# Side-chain replacements in a minibinder for an Acinetobacter protein

The target is a glutamine amidotransferase domain-containing protein from Acinetobacter.

Target sequence: METDNKPILIVKLGATFPELSLKIGDFEDWIKIAIASLSCSVTILDAKAYPVLPEPRLFAGIILTGSSAMVTDKEEWSECLKPWLILCANTSIPVLGICYGHQLLADTFGGKVEARKEGVEIGTVTITRSLKSQSDDLFKDLPIAFSAHTVHWQSVTQLPPQAVLLGSSKLDRHHAYRIGNTIWGVQFHPEFSETAMSFYIQHYQDQLIQEGKDPEILHNMITSTNAAHLLLKRFVALCFN

Starting binder sequence: MSEERRSIEPPRDPEPLEAYSEFVRSLSDEELRAFLEALRRHGYRAAYRLARKAREASGKPRRLTLIREFLRR

Predicted starting complex, target first:
């Protein structure tokens, strides 16, 4: 009841390609659309603008977007968030980190992020839930296996010591996790559409060929990702109980 | 039509950055709020130098004393 009028904070850690955002919006727009039926207020914070980091208790929950940056580069704007992210956890404000946000949360809480030695994981992949996900408030009602869109050159190779593994792909064991009771990370993009996923595969096609991937096969494997997409509404619902 | 937007090249001195991360993880709520205030008032580079200096100190009272002294400047 006391959280009914608190906004969801979206912390923008990066932007998609300008050509794509002109057509279908950016990461924060896709998230806002996905949760629109919940009629909650949304506040956007651009991390790279070095904003005054707000008191976490002003928000019902926090979503960290993806970025084309690399967590291992330890860029100043990203490192500045770490004390605040720990404070968010200590005040029990729900946080969902997506892609870069998933990696930043792991790095913040004592995990390890590294470049993938097998190269990029990109396209629509299958996420298989862990046994411990059966009791997780965010994951417990999702199918045991579900499709998700993903694109990443780095992975969380070691979870933070207190983290609970929630889901894996064939190529990345630590696709989803929870830290404590209120911090979730997902490597996949629940906010991506098939259009967005297709654009990313097309944009990177020359690099993918150089890495030994076949862009035509990746395009043909794109499917709907309704369970992964629903995760955004499930997270926001948890923020309001 | 690939456009590479390289961010600035990262520092290649990982030990100071690891010390910052370990320091931040070691802070209590009181210390975190003080450190966030230091970040806000003095910027990341000054707060980063504080974190390096406070890591050299061995205990939480010394770390909080250093943070409080920084905030008084």
């Amino acid at each position: 009841m006391e959280t009914d009028n608190k906004p969801i904070l979206i912390v923008k850690l990066g932007a998609t390609f300008p050509e794509l955002s002109l057509k279908i919006g950016d990461f924060e727009d896709w998230i806002k659309i996905a949760i629109a039926s919940l009629s909650c207020s949304v506040t956007i914070l651009d991390a790279k603008a070095y904003p005054v980091l707000p008191e976490p208790r002003l928000f019902a929950g926090i979503i960290l977007t993806g970025s084309s940056a690399m967590v291992t580069d330890k860029e100043e704007w990203s490192e500045c968030l770490k004390p605040w992210l720990i404070l968010c956890a200590n005040t029990s404000i729900p946080v969902l980190g997506i892609c870069y946000g998933h990696q930043l949360l792991a790095d913040t809480f004592g995990g390890k992020v590294e470049a993938r030695k097998e190269g990029v994981e990109i396209g629509t992949v299958t996420i298989t839930r862990s046994l411990k996900s059966q009791s997780d408030d965010l994951f417990k009602d999702l199918p045991i296996a579900f499709s998700a869109h993903t694109v990443h050159w780095q992975s969380v190779t070691q979870l933070p010591p207190q983290a609970v593994l929630l889901g894996s792909s064939k190529l990345d064991r630590h696709h989803a996790y929870r830290i404590g009771n209120t911090i979730w990370g997902v490597q996949f993009h629940p906010e991506f559409s098939e259009t967005a996923m297709s654009f990313y595969i097309q944009h990177y096609q020359d690099q993918l060929i150089q890495e030994g991937k076949d862009p035509e096969i990746l395009h043909n494997m794109i499917t709907s990702t309704n369970a992964a997409h629903l995760l955004l509404k499930r997270f926001v619902a948890l923020c309001f109980n | 039509m690939s456009e590479e937007r390289r961010s600035i090249e990262p520092p290649r001195d990982p030990e100071p950055l690891e010390a910052y991360s370990e320091f931040v993880r070691s802070l209590s709520d009181e210390e975190l709020r003080a450190f966030l205030e230091a970040l806000r008032r003095h910027g990341y580079r000054a707060a980063y130098r504080l974190a390096r200096k406070a890591r050299e100190a061995s205990g939480k009272p010394r770390r909080l004393t250093l943070i409080r002294e920084f905030l008084r400047r």

All structures here are predicted, and every change in binding is computed from them rather than measured.

## Helix 2 and the surface around target Leu87

What happens when R33E reverses a charge in the binder's helix 2? Predicted affinity falls steeply. Arg33 forms a salt bridge with target Glu55 and rests on Leu87, although it also lies near the target's positive Arg57. With glutamate, the binder cannot be placed reliably. A likely reason is that attraction to Glu55 becomes repulsion.

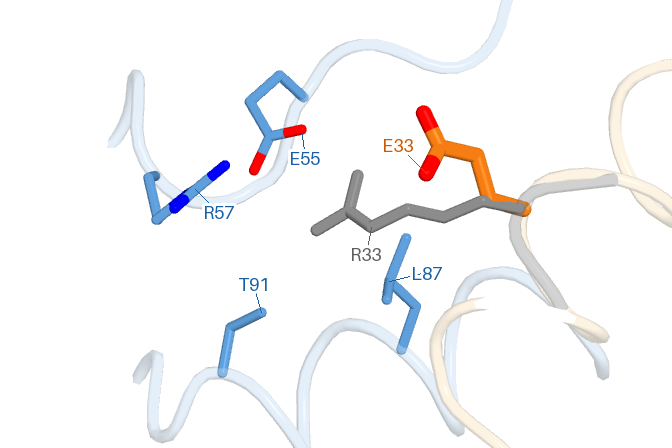
R33E overlaid on the earlier pose, with the old side chain gray, the new one orange, and target Glu55, Arg57, Leu87 and Thr91 blue. Each close-up shows one of several predicted models, with close polar atoms joined by dashes; the description keeps to bonds found in a majority of the models.

How does the starting design respond to R5N in its N-terminal loop plus L32F in helix 2? The pair scores far below it. Arg5 has no lasting contact, while Leu32 fits against target Pro83 and Ile86. The new design has no dependable pose. Phenylalanine may be too bulky here, but the two replacements cannot be judged separately.

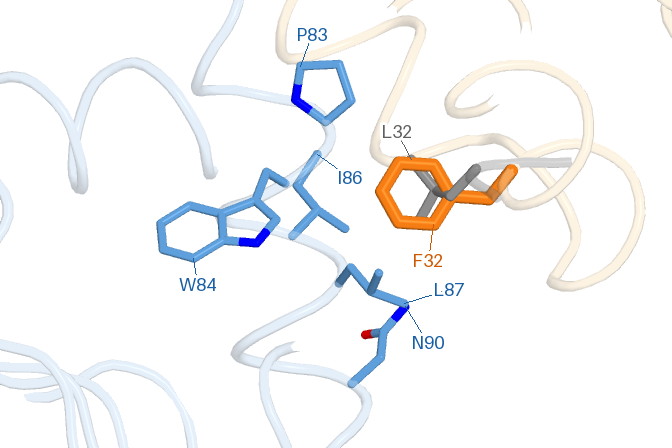
L32F overlaid on the earlier pose, near target Pro83, Trp84, Ile86 and Leu87.

What about Y20V in helix 1 together with R33Y? This design ranks far lower. Tyr20 lies against target Glu79 and hydrogen-bonds to its backbone. Valine's side chain cannot make that bond, and a neutral tyrosine at 33 cannot form the salt bridge to target Glu55. Either loss could explain why no convincing pose emerges.

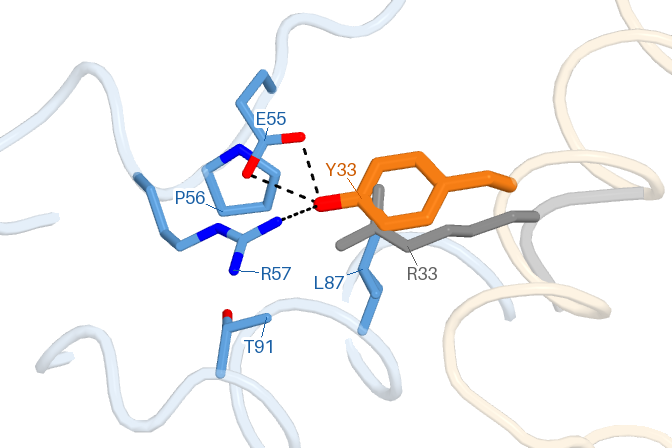
R33Y beside target Glu55, Arg57 and Leu87.

## The N-terminal loop and binder position 20

Does R5L, alone in the loop, make a difference? It scores below the current lead, which is still the starting design. Neither arginine nor leucine touches the target consistently. The binder shifts position, but the contacts do not explain the decline.

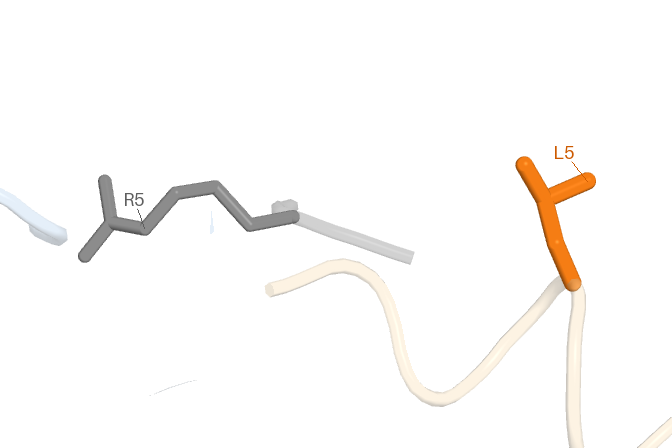
R5L with the old binder overlaid on the new pose and no target residue near enough to draw.

Where does a design with E3T in the loop and Y20L rank? Far lower than the current lead. Glu3 has no stable contact, whereas leucine at 20 gives up the ring and hydroxyl that meet target Glu79. That makes Y20L the likelier cause, though the replacements come together and the new pose is too uncertain to read.

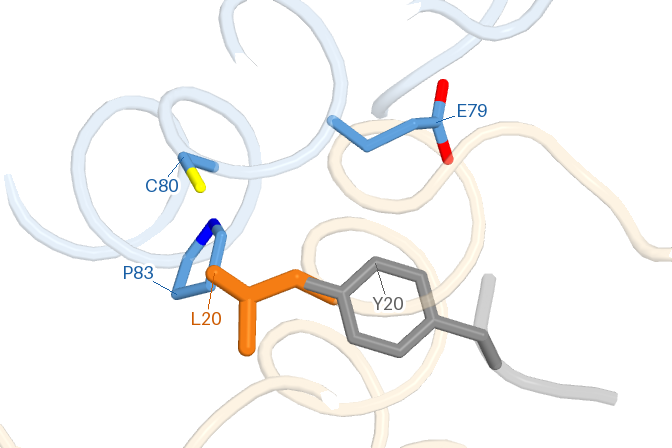
Y20L overlaid on the earlier pose, near target Glu79, Cys80 and Pro83.

What does Y20D do by itself? Predicted affinity falls. Aspartate keeps neither the packing nor the hydrogen bond with target Glu79. The binder moves, and its Ser21 also loses a hydrogen bond to target Lys82. Valine, leucine and aspartate all lack tyrosine's reach, which may be what the starting pose needs.

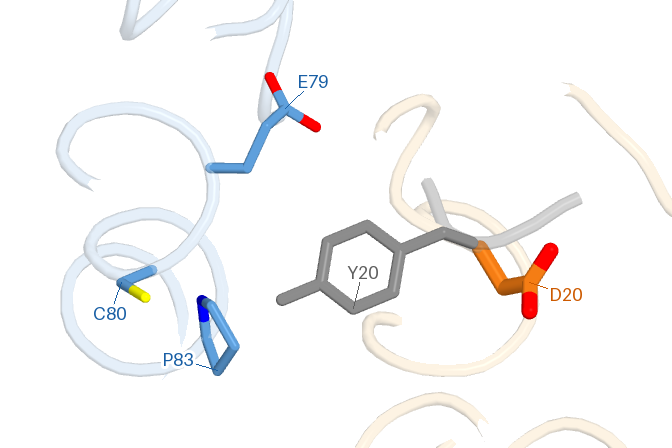
Y20D with target Glu79, Cys80 and Pro83.

## The two ends of helix 2

How do S28D, in the loop before helix 2, and the adjacent D29E fare together? Predicted affinity rises, and this design becomes the current lead. Position 28 has no persistent contact before or after. Asp29 hydrogen-bonds to target Asn90, whereas in the shifted pose Glu29 forms a salt bridge with target Arg57 and leans on Leu87. The longer acid's reach plausibly helps, although neither replacement is tested alone.

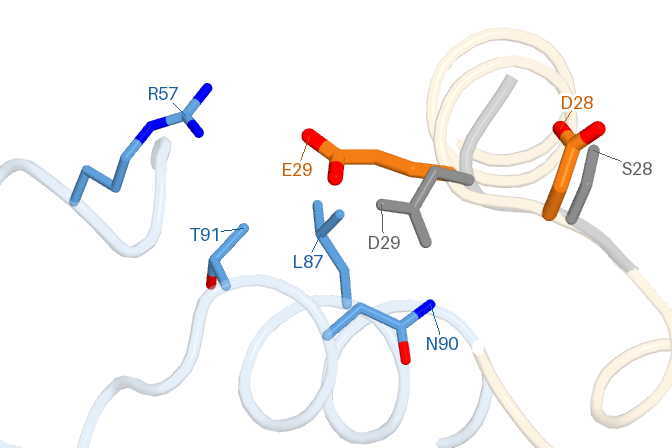
D29E and S28D with target Arg57, Leu87, Asn90 and Thr91.

What follows from L39F, toward the other end of the helix? The design scores below the current lead. Both leucine and phenylalanine touch target Cys80, so the larger ring gains no new partner. It may fit less comfortably, but the contacts alone do not show why.

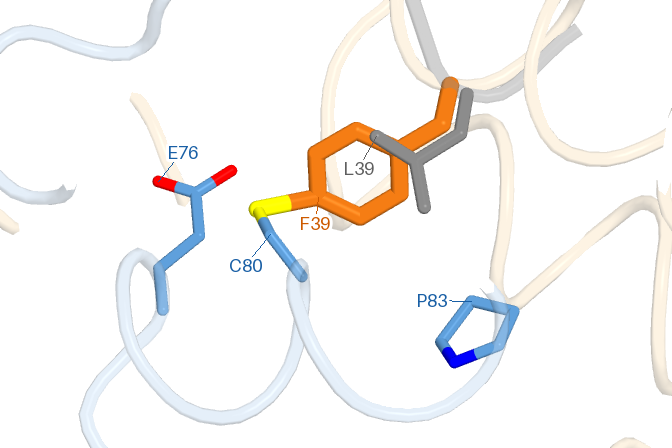
L39F near target Glu76, Cys80 and Pro83.

## The face of helix 1, and a site in helix 4

What is the effect of V24L, which lengthens a hydrophobic side chain in helix 1? The design ranks higher and takes over as the current lead, keeping S28D and D29E. Val24 touches target Pro83 and Ile86, while Leu24 touches only Pro83, and binder Arg25 also loses contact with Ile86. Those losses do not explain a gain, though leucine may sit more snugly on the proline ring.

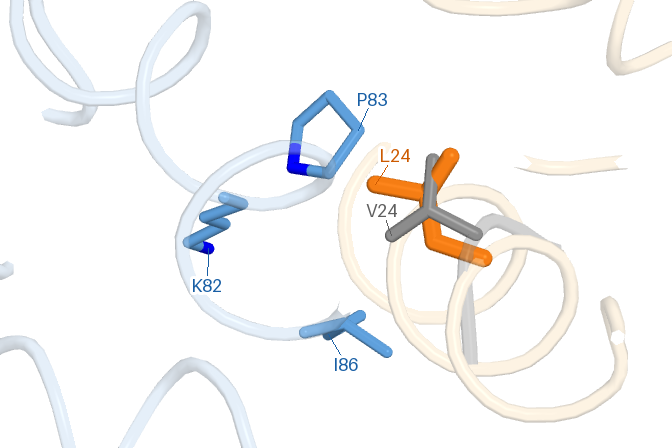
V24L beside target Lys82, Pro83 and Ile86.

Does adding a positive charge to helix 1 with L17R matter? Predicted affinity is about unchanged, and Leu17 stays. Both side chains lie against target Lys74. Arginine's hydrocarbon stem may stand in for leucine while its charged tip avoids the lysine's.

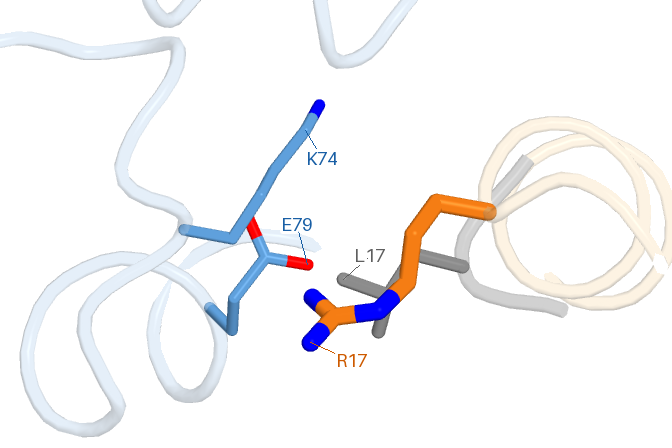
L17R with target Lys74 and Glu79.

What happens with K60P in helix 4? The design scores roughly level with the current lead and is not kept. Neither residue holds a contact with the target. Elsewhere, binder Tyr20 regains its hydrogen bond to the backbone of target Glu79, which the current lead lacks, without evident benefit.

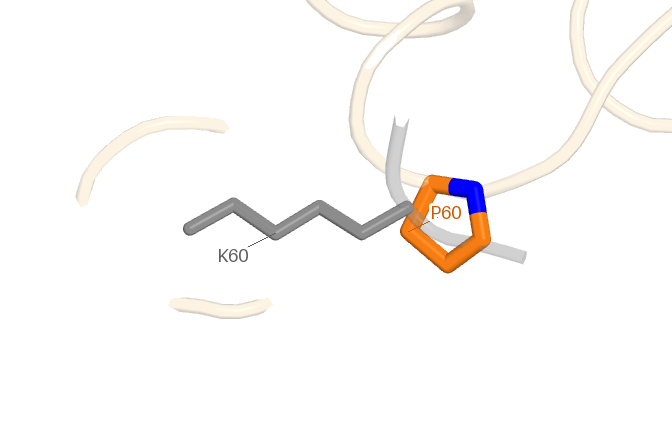
K60P, with no target residue close enough to show.

How does R25Y in helix 1 compare? It scores far below the current lead. Arg25 hydrogen-bonds to the backbone of target Thr108 and lies against Phe109, while the tyrosine design has no trustworthy pose. Backbone carbonyls at the end of a helix, where Thr108 sits, often suit a flexible, positive donor, and tyrosine is probably a poor substitute.

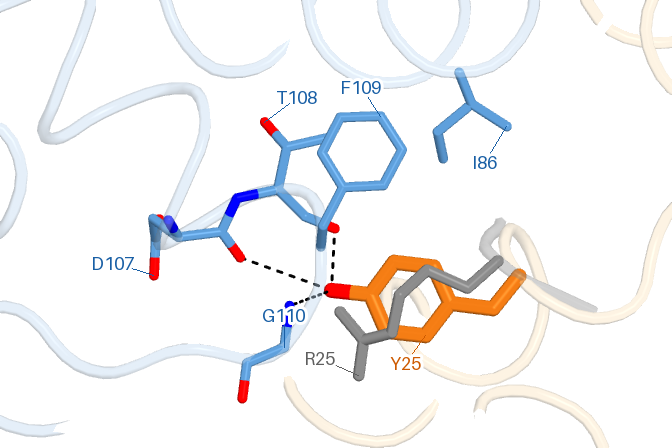
R25Y near target Asp107, Thr108, Phe109 and Gly110.

What does S21N change, one turn earlier? The ranking hardly moves, so Ser21 remains. By now the serine only grazes target Lys82. Asparagine brushes target Glu79, Lys82 and Asp107, apparently too lightly to matter.

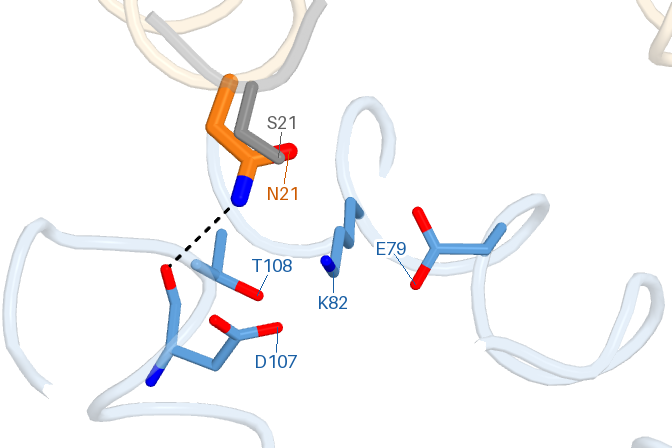
N21 from the S21N replacement, with target Glu79, Lys82, Asp107 and Thr108.

What comes of P16G, early in helix 1? The design scores above the current lead and replaces it. Neither proline nor glycine has a regular partner on the target, so contacts offer no explanation. A freer backbone might let the helix settle better.

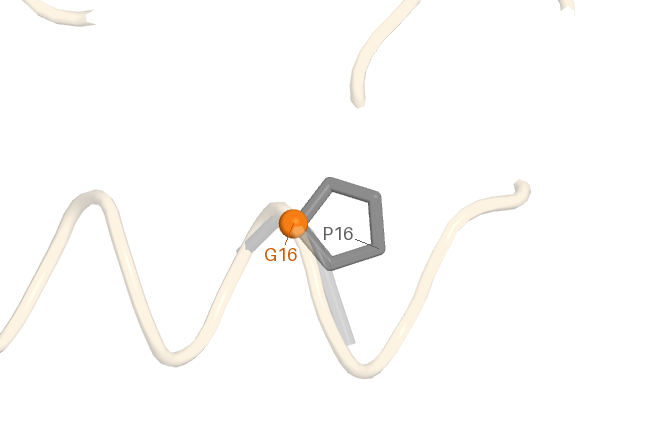
P16G, with no target residue within drawing distance.

## The middle of helix 2

How does predicted affinity respond to L36W? It falls sharply, and Leu36 is retained. Leucine nestles among target Pro83, Trp84 and Leu87. Tryptophan keeps Trp84 and reaches target Leu53 but loses Pro83 and Leu87, and binder Glu29 also comes off Leu87. The large indole seems to disrupt a patch that leucine already fills well.

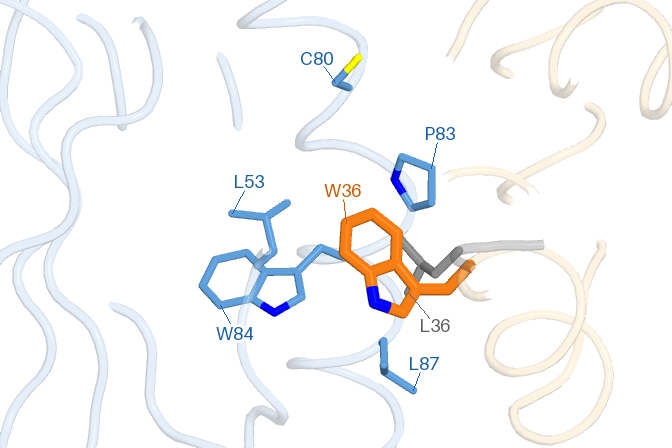
L36W among target Leu53, Pro83, Trp84 and Leu87.

## The whole interface

The best design carries P16G, V24L, S28D and D29E. It ranks far higher than the starting design, and its interface is predicted with confidence.

Final binder sequence: MSEERRSIEPPRDPEGLEAYSEFLRSLDEEELRAFLEALRRHGYRAAYRLARKAREASGKPRRLTLIREFLRR

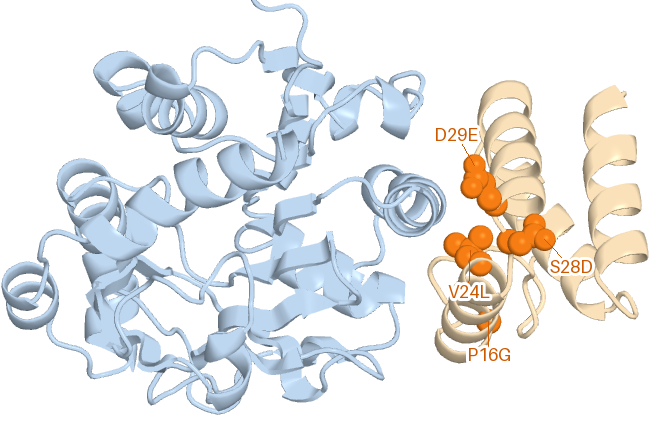
The final complex, with the target pale blue, the binder pale orange, and side chains that differ from the start as orange spheres.

The predictions favor a hydrophobic core over target Pro83, Trp84, Ile86 and Leu87, supplied by binder Leu24, Leu32, Phe35 and Leu36, with Leu39 on target Cys80. Leucine is preferred to valine at 24 and to the aromatics tried at 36 and 39. The same may hold at 32, where phenylalanine appears only in a paired replacement.

Around this core, they favor long charged side chains: Arg33 for target Glu55, Arg25 for the backbone of target Thr108, and Glu29, introduced along with Asp28, for target Arg57. Binder Arg40 and Tyr44 extend the interface but, like Phe35, are untested. Position 17 accepts leucine or arginine, 21 accepts serine or asparagine, and glycine scores above proline at 16.

The predictions argue against bulkier rings in place of the helix 2 leucines, an acid at 33 and tyrosine at 25. Replacing Tyr20 also calls for caution: every design without it ranks lower than the start, even though it holds no steady contact in the final complex.